The target, an ACAD9/ACADV-like C-terminal domain-containing protein from a Verrucomicrobiota bacterium: MPVQGDQLRGHARQLGHLIRRFNFAVNRALITYREPILDMQLVQERIANAAMDLFASTCVLSRLDGEIQFARRNGDAAAPDHSAANLFLRQSFRRIRGFLAGLTNNDDKSVLATADSCLVEPHS

The starting antibody Fv: VH: EVQLVESGGGLVQPGGSLRLSCAASGFTSNFYSSHWVRQAPGKGLEWVASIISFIGLTSYADSVKGRFTISADTSKNTAYLQMNSLRAEDTAVYYCARSVFSRSSRDFFYFYFDYWGQGTLVTVSS VL: DIQMTQSPSSLSASVGDRVTITCRASQSIGNALAWYQQKPGKAPKLLIYSASTLQSGVPSRFSGSRSGTDFTLTISSLQPEDFATYYCQQAGLLSTFGQGTKVEIK

In silico complex, binder last:
């Protein structure tokens, strides 16, 4: 996706890096958890949230690039100020990093074990 | 008004190759994945391959792994299935399907096939 | 691989009958199960997803339920348009279908 301007180029570079990290992290989680991943709601939730933020960020960045090119074609020499979109992208990228970090390095087993100890456990 | 149309089916000899296409129209701006499901004559449904076109994550049934490649061209709203080293047991109607990943869903690996094409027949025979 | 064992393979029923079809997963899949209807010469149609959620536009006589790894599709009062083959699907990344249940007119 072509992106104009140094600010938007920086966002595009970070988004590309996060997409590659997402692919790597998801594949690693599939190797680690295999088919039992279907019953691991906390891991799946992190993957789903990361995917949703990646998708939204791609749409925001694409829309920004299109708006900048439209303004240039119509005689506007200055790039529009898109501070709200820049804030969203910065916050979105932070959330994505957190979700991906938690796919294999998390406390899920301890959380589930603690919950089980608070209930009358069946033998066997 | 949502539509999936497969094309590229036909008769091919064992060991041959074929490329199927799935053109999509009428879809809204939702995060989604593309899939191929086949059905041999008189038999049940068999999932073949999946791609999350946004990120390129793919998966394949063991029966086709290494021989088939799923891909997508988001600019053309089209998914493809490249089928190489075809065998008689690959003879089937091939359906393309899509799963819509809504923002309210948190189940990334759950693929419910909301939309289906009408299928394209692939016959592998000498 | 997760195997889906669907039963019965076929059944005969009359209009108005209550019809029950079951699928058993070889391991826990949570609620990651869908049911499809397929009529001859047509593509499958999604009926139920997440084990029990009715897809938009599907008649309320269709319902789904789960007990552990056992899943059930129920048609409360069979209609003439319901004679078809039904498939369950475990909806994971490496998806698998049951072998199907053909519902025939008695």

The site is helical. The heavy chain (HC) covers a hydrophobic patch including target F22, I47, A51, L54 and F55, while the light chain (LC) meets target L38 and the acidic E35 and D39. Numbering runs sequentially along each chain. Every structure and binding effect here is computed, not measured. Each trial modifies the best design so far, called the parent.

## Trial 1: HC 102

HC S102, in CDR-H3, has no lasting target contact. Does S to A at position 102 weaken or strengthen the predicted grip? Neither, and the parent stays. Alanine makes no lasting contact either, so the hydroxyl appears dispensable.

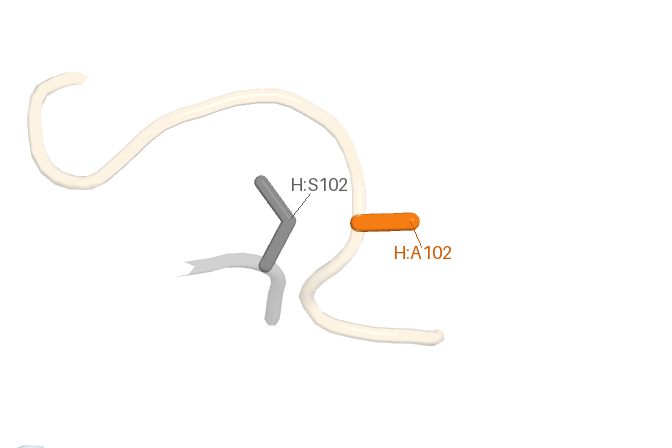
HC S to A at position 102, old side chain gray and new orange, with no target residue (blue elsewhere) near enough to draw. In every panel, a dashed line is a polar contact in that particular model; some don't hold up in repeat predictions, and the text doesn't count them.

## Trial 2: HC 57, 101 and 110

HC L57 touches target V26, HC F101 has no stable partner, and HC Y110 meets target L38 and Q44, hydrogen-bonding to the L38 backbone. Would L to I at position 57, F to V at 101 and Y to F at 110 bind better or worse? About the same, by prediction, so none is kept.

HC I57 adds target F22, but HC F110 lacks the bonding hydroxyl, and LC hydrogen bonds to target E35 and D39 disappear. Gains and losses may cancel.

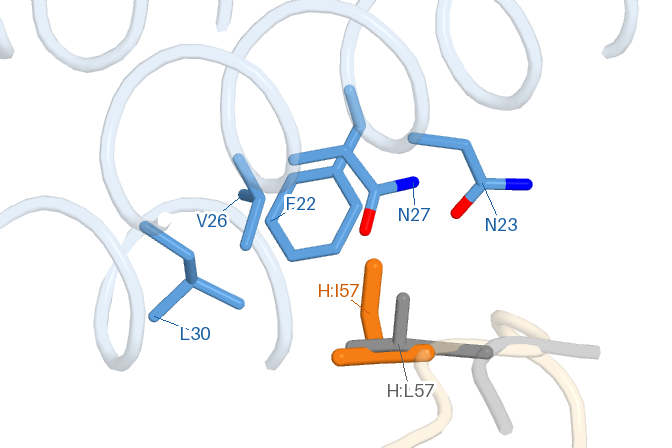
HC L to I at position 57, beside target F22 and V26.

## Trial 3: HC 54 and LC 92

HC F54 rests on target L54, F55 and T58; LC G92 grazes target L38. Is there any benefit from F to S at HC position 54 with G to L at LC position 92? None: the pair is a predicted liability and is dropped. No reliable pose emerges, so contacts cannot explain why.

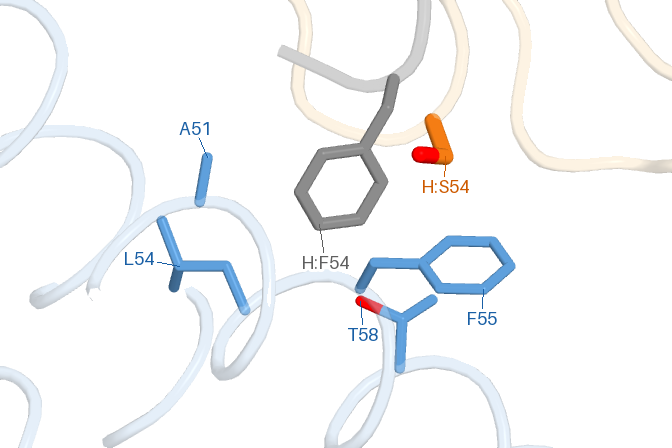
HC F to S at position 54, with target L54, F55 and T58.

## Trial 4: HC 55

HC I55, in CDR-H2, touches target F22 and hydrogen-bonds through its backbone to target N23. Does I to L at position 55 loosen or tighten the modelled grip? It tightens it, giving a new parent. Leucine keeps both contacts and adds target I19 and L54. Branching farther from the backbone probably helps it fill this hydrophobic space.

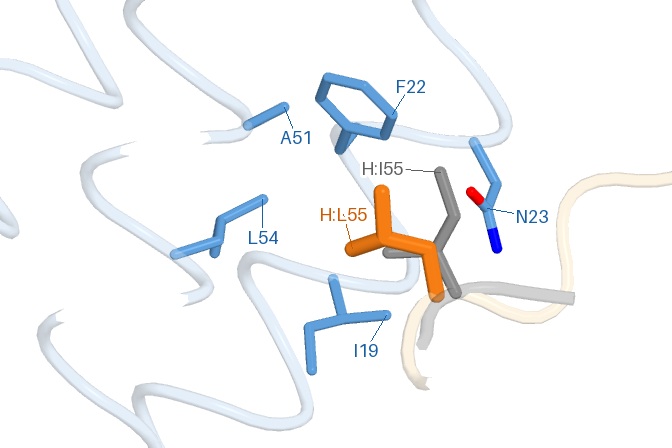
HC I to L at position 55, among target I19, F22, N23 and L54.

## Trial 5: HC 31 and 110

HC F31 lies against target A51, M52 and F55, and HC Y110 against target L38 and Q44. Would F to L at position 31 with Y to R at 110 bind better or worse? Worse, the prediction says, and the parent stands.

Leucine retains only target F55; arginine keeps the hydrogen bond to target L38 but loses tyrosine's packing. Either loss could be responsible.

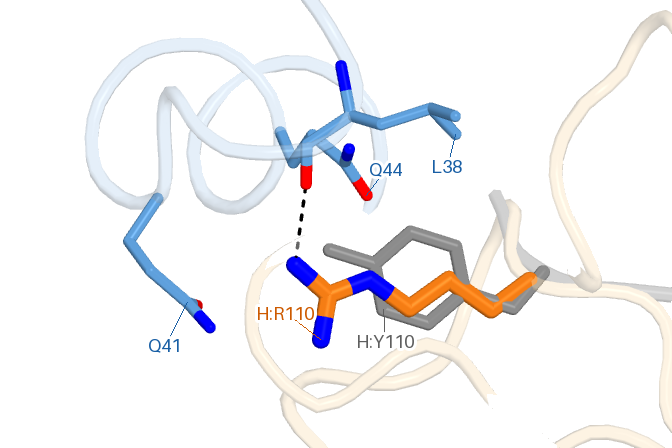
HC Y to R at position 110, near target L38 and Q44.

## Trial 6: HC 54 and 55

HC F54 contacts target L54 and F55, while HC L55 meets target I19, F22, N23 and L54. Is anything gained from F to A at position 54 with L to M at 55? No, predicted binding is far worse, and both are discarded. Disturbing adjacent hydrophobic contacts may be costly, but there is no trustworthy pose to check.

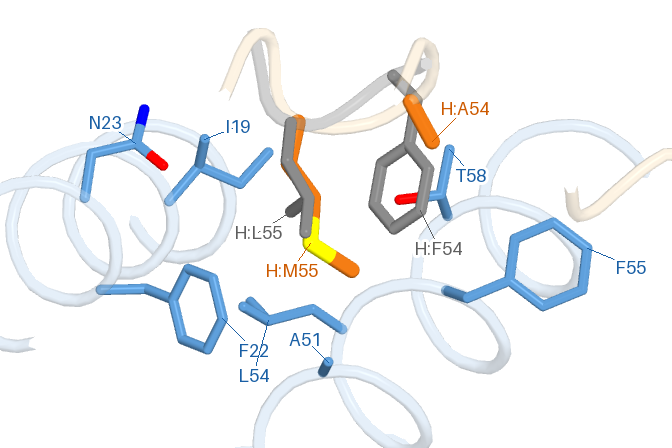
HC F to A at position 54 and L to M at 55, with target F22, L54 and F55.

## Trial 7: HC 52, LC 27 and LC 92

HC I52 has no lasting contact, LC Q27 touches target E35, and LC G92 skims target L38. What happens to the grip with I to V at HC position 52, Q to Y at LC 27 and G to F at LC 92? It is predicted to strengthen, and all three carry forward.

HC V52 remains unengaged, LC Y27 covers target E35 and P36, and LC F92 reaches target I37, L38 and Q44. The new rings plausibly outweigh losses elsewhere, including HC F31's contact with target A51 and HC Y110's bond to target L38, though no change is isolated.

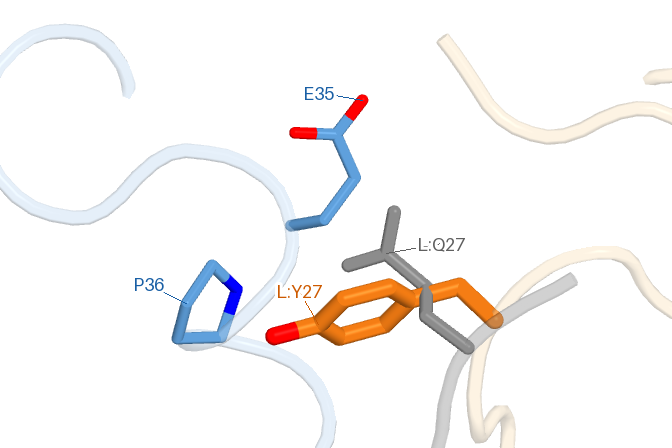
LC Q to Y at position 27, beside target E35 and P36.

## Trial 8: HC 108 and LC 29

HC F108 sits against target F22, I47 and A51; LC I29 hardly reaches target L38. Would F to S at HC position 108 with I to Q at LC position 29 bind better or worse? Better, as computed, and this becomes the parent.

Serine touches target A48, while HC F109 takes over target F22 and A51. LC Q29 settles against target L38, and LC G30 forms a backbone-to-backbone hydrogen bond with it. The smaller serine may make room for its neighbor, but either change could supply the gain.

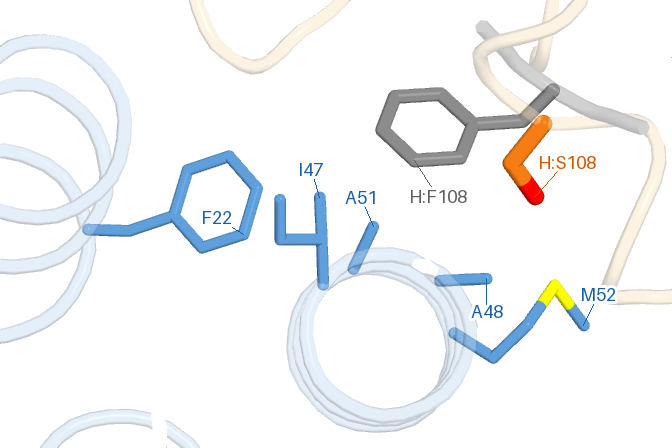
HC F to S at position 108, with target F22, I47, A48 and A51.

## Trial 9: HC 108

HC S108 touches target A48. Does S to M at position 108 bring any benefit? None; it harms predicted binding, so serine stays. Methionine reaches target A51 and M52, yet those contacts do not pay, perhaps because bulk fits poorly beside HC F109.

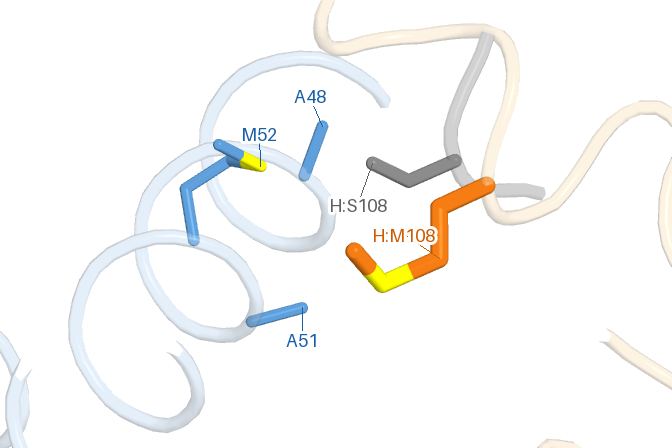
HC S to M at position 108, near target A48, A51 and M52.

## Trial 10: HC 30 and 110

HC N30 leans on target F55, and HC Y110 now touches and hydrogen-bonds to target Q44. Do N to S at position 30 and Y to Q at 110 weaken or strengthen the grip? They strengthen it in the prediction, and both are kept.

Each new residue only brushes its partner, so direct contacts do not explain the gain. It may be indirect: HC F54 gains target I19, and the LC I2 backbone bonds to target E35.

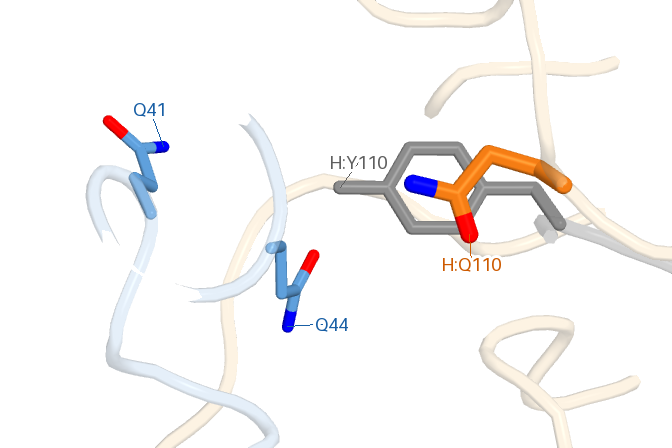
HC Y to Q at position 110, beside target Q41 and Q44.

## Trial 11: HC 31

HC F31, in CDR-H1, spans target A51, M52 and F55. Would F to V at position 31 bind better or worse than the parent? Far worse, as modelled, so phenylalanine remains. Valine holds only target F55 and seems too short to bridge the helical turn that the ring covers.

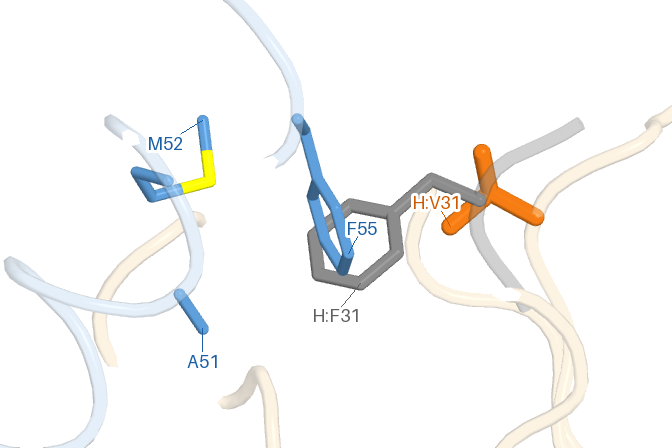
HC F to V at position 31, with target A51, M52 and F55.

## Trial 12: HC 58 and 109

HC T58 grazes target N27, while HC F109 nestles among target F22, I47, A48 and A51. Any benefit from T to N at position 58 with F to D at 109? None: the predicted loss is large, and the parent stays. No dependable pose results, but placing a carboxylate in a nonpolar patch is a likely cost.

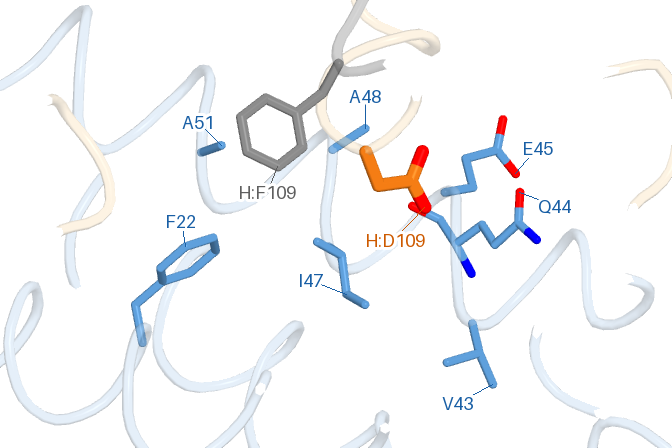
HC F to D at position 109, laid onto the parent's pose, with target F22, I47, A48 and A51.

## Trial 13: HC 30 and 55

HC S30 brushes target F55; HC L55 meets target I19, F22, N23 and L54. Do S to K at position 30 and L to Y at 55 loosen or tighten the predicted grip? They loosen it greatly, and neither is kept.

Lysine finds no stable partner. Tyrosine hydrogen-bonds to the target A51 backbone but loses target I19, while HC F31, F54 and F109 all shed contacts. Crowding by the ring is plausible, though lysine may contribute.

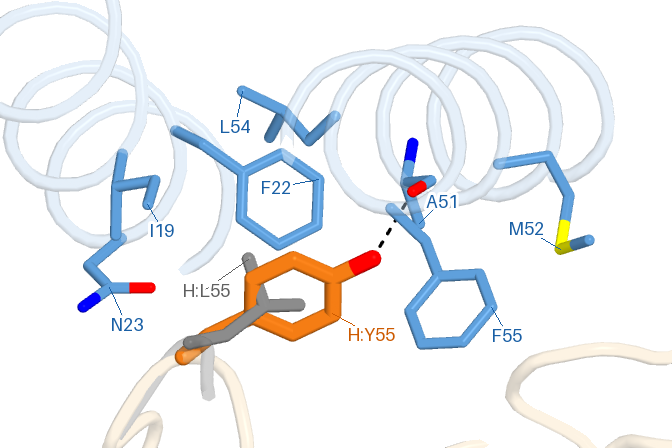
HC L to Y at position 55, among target I19, F22, A51 and L54.

## Trial 14: HC 31 and LC 28

HC F31 covers target A51, M52 and F55, and LC S28 hydrogen-bonds to target D39. Would F to Y at HC position 31 with S to R at LC position 28 bind better or worse? Worse, by prediction, leaving the parent in place.

Arginine forms a salt bridge with target D39, but tyrosine loses target A51. Its hydroxyl may suit this nonpolar spot poorly, although the two effects cannot be separated.

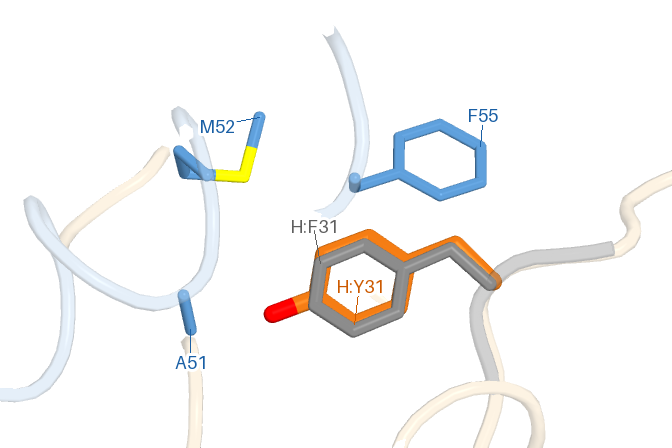
HC F to Y at position 31, beside target A51, M52 and F55.

## Trial 15: HC 30 and 54

HC S30 skims target F55, and HC F54 touches target I19, L54 and F55. Is there any benefit from S to A at position 30 with F to P at 54? No predicted benefit and no harm, so the parent stays.

Both new residues contact target F55, while HC L55 gains target A51 and HC L57 gains target F22. This repacking may compensate for the missing aromatic ring.

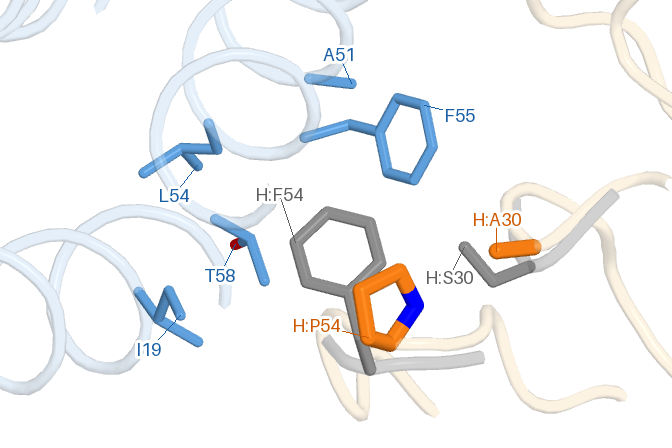
HC F to P at position 54 and S to A at 30, with target I19, L54 and F55.

## Trial 16: HC 58, 106 and 109

HC T58 grazes target N27, HC R106 forms a salt bridge with target E45, and HC F109 contacts target F22, I47, A48 and A51. Do T to N at position 58, R to S at 106 and F to L at 109 weaken or strengthen the grip? They are predicted to weaken it and are dropped.

Asparagine and serine make no lasting contact, and leucine keeps only target A51. Lost charge pairing and reduced packing could both matter.

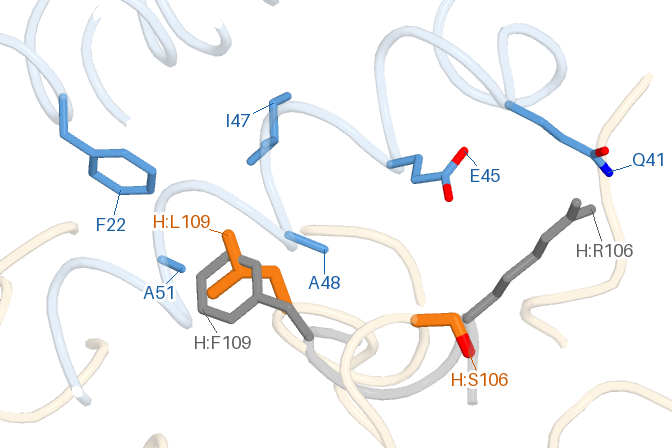
HC F to L at position 109 and R to S at 106, with target F22, E45, I47 and A51.

## What the predictions favor

The best design comes from trial 10: VH: EVQLVESGGGLVQPGGSLRLSCAASGFTSSFYSSHWVRQAPGKGLEWVASIVSFLGLTSYADSVKGRFTISADTSKNTAYLQMNSLRAEDTAVYYCARSVFSRSSRDSFQFYFDYWGQGTLVTVSS VL: DIQMTQSPSSLSASVGDRVTITCRASYSQGNALAWYQQKPGKAPKLLIYSASTLQSGVPSRFSGSRSGTDFTLTISSLQPEDFATYYCQQAFLLSTFGQGTKVEIK

It carries HC S30, V52, L55, S108 and Q110 with LC Y27, Q29 and F92, and is predicted to bind far better than the start.

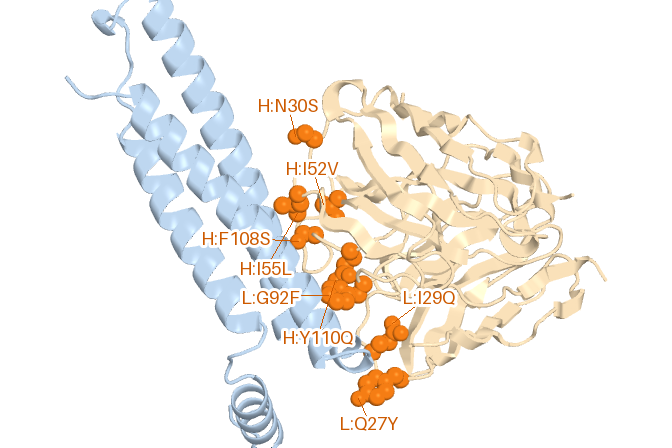
The final complex, target pale blue and binder pale orange, with changed side chains as orange spheres.

The predictions favor a fitted hydrophobic core: phenylalanine at HC 31 over target A51, M52 and F55, leucine at HC 55 against target I19, F22 and L54, and a small residue at HC 108. Single changes support each of these.

Combined changes suggest keeping phenylalanine at HC 109 and arginine at HC 106 opposite target E45, with aromatic rings at LC 27 and 92 along target E35 to L38. LC hydrogen bonds to target E35, L38 and D39 complete that edge. HC 110 need not be aromatic, and HC 54 tolerates proline alongside HC A30, though variants with serine or alanine at HC 54 fare poorly.

The predictions disfavor smaller side chains at HC 31 and methionine at HC 108 and, less certainly, tyrosine at HC 31 or 55 and aspartate or leucine at HC 109. A new hydrogen bond or salt bridge is not expected to make up for disturbed packing in the core.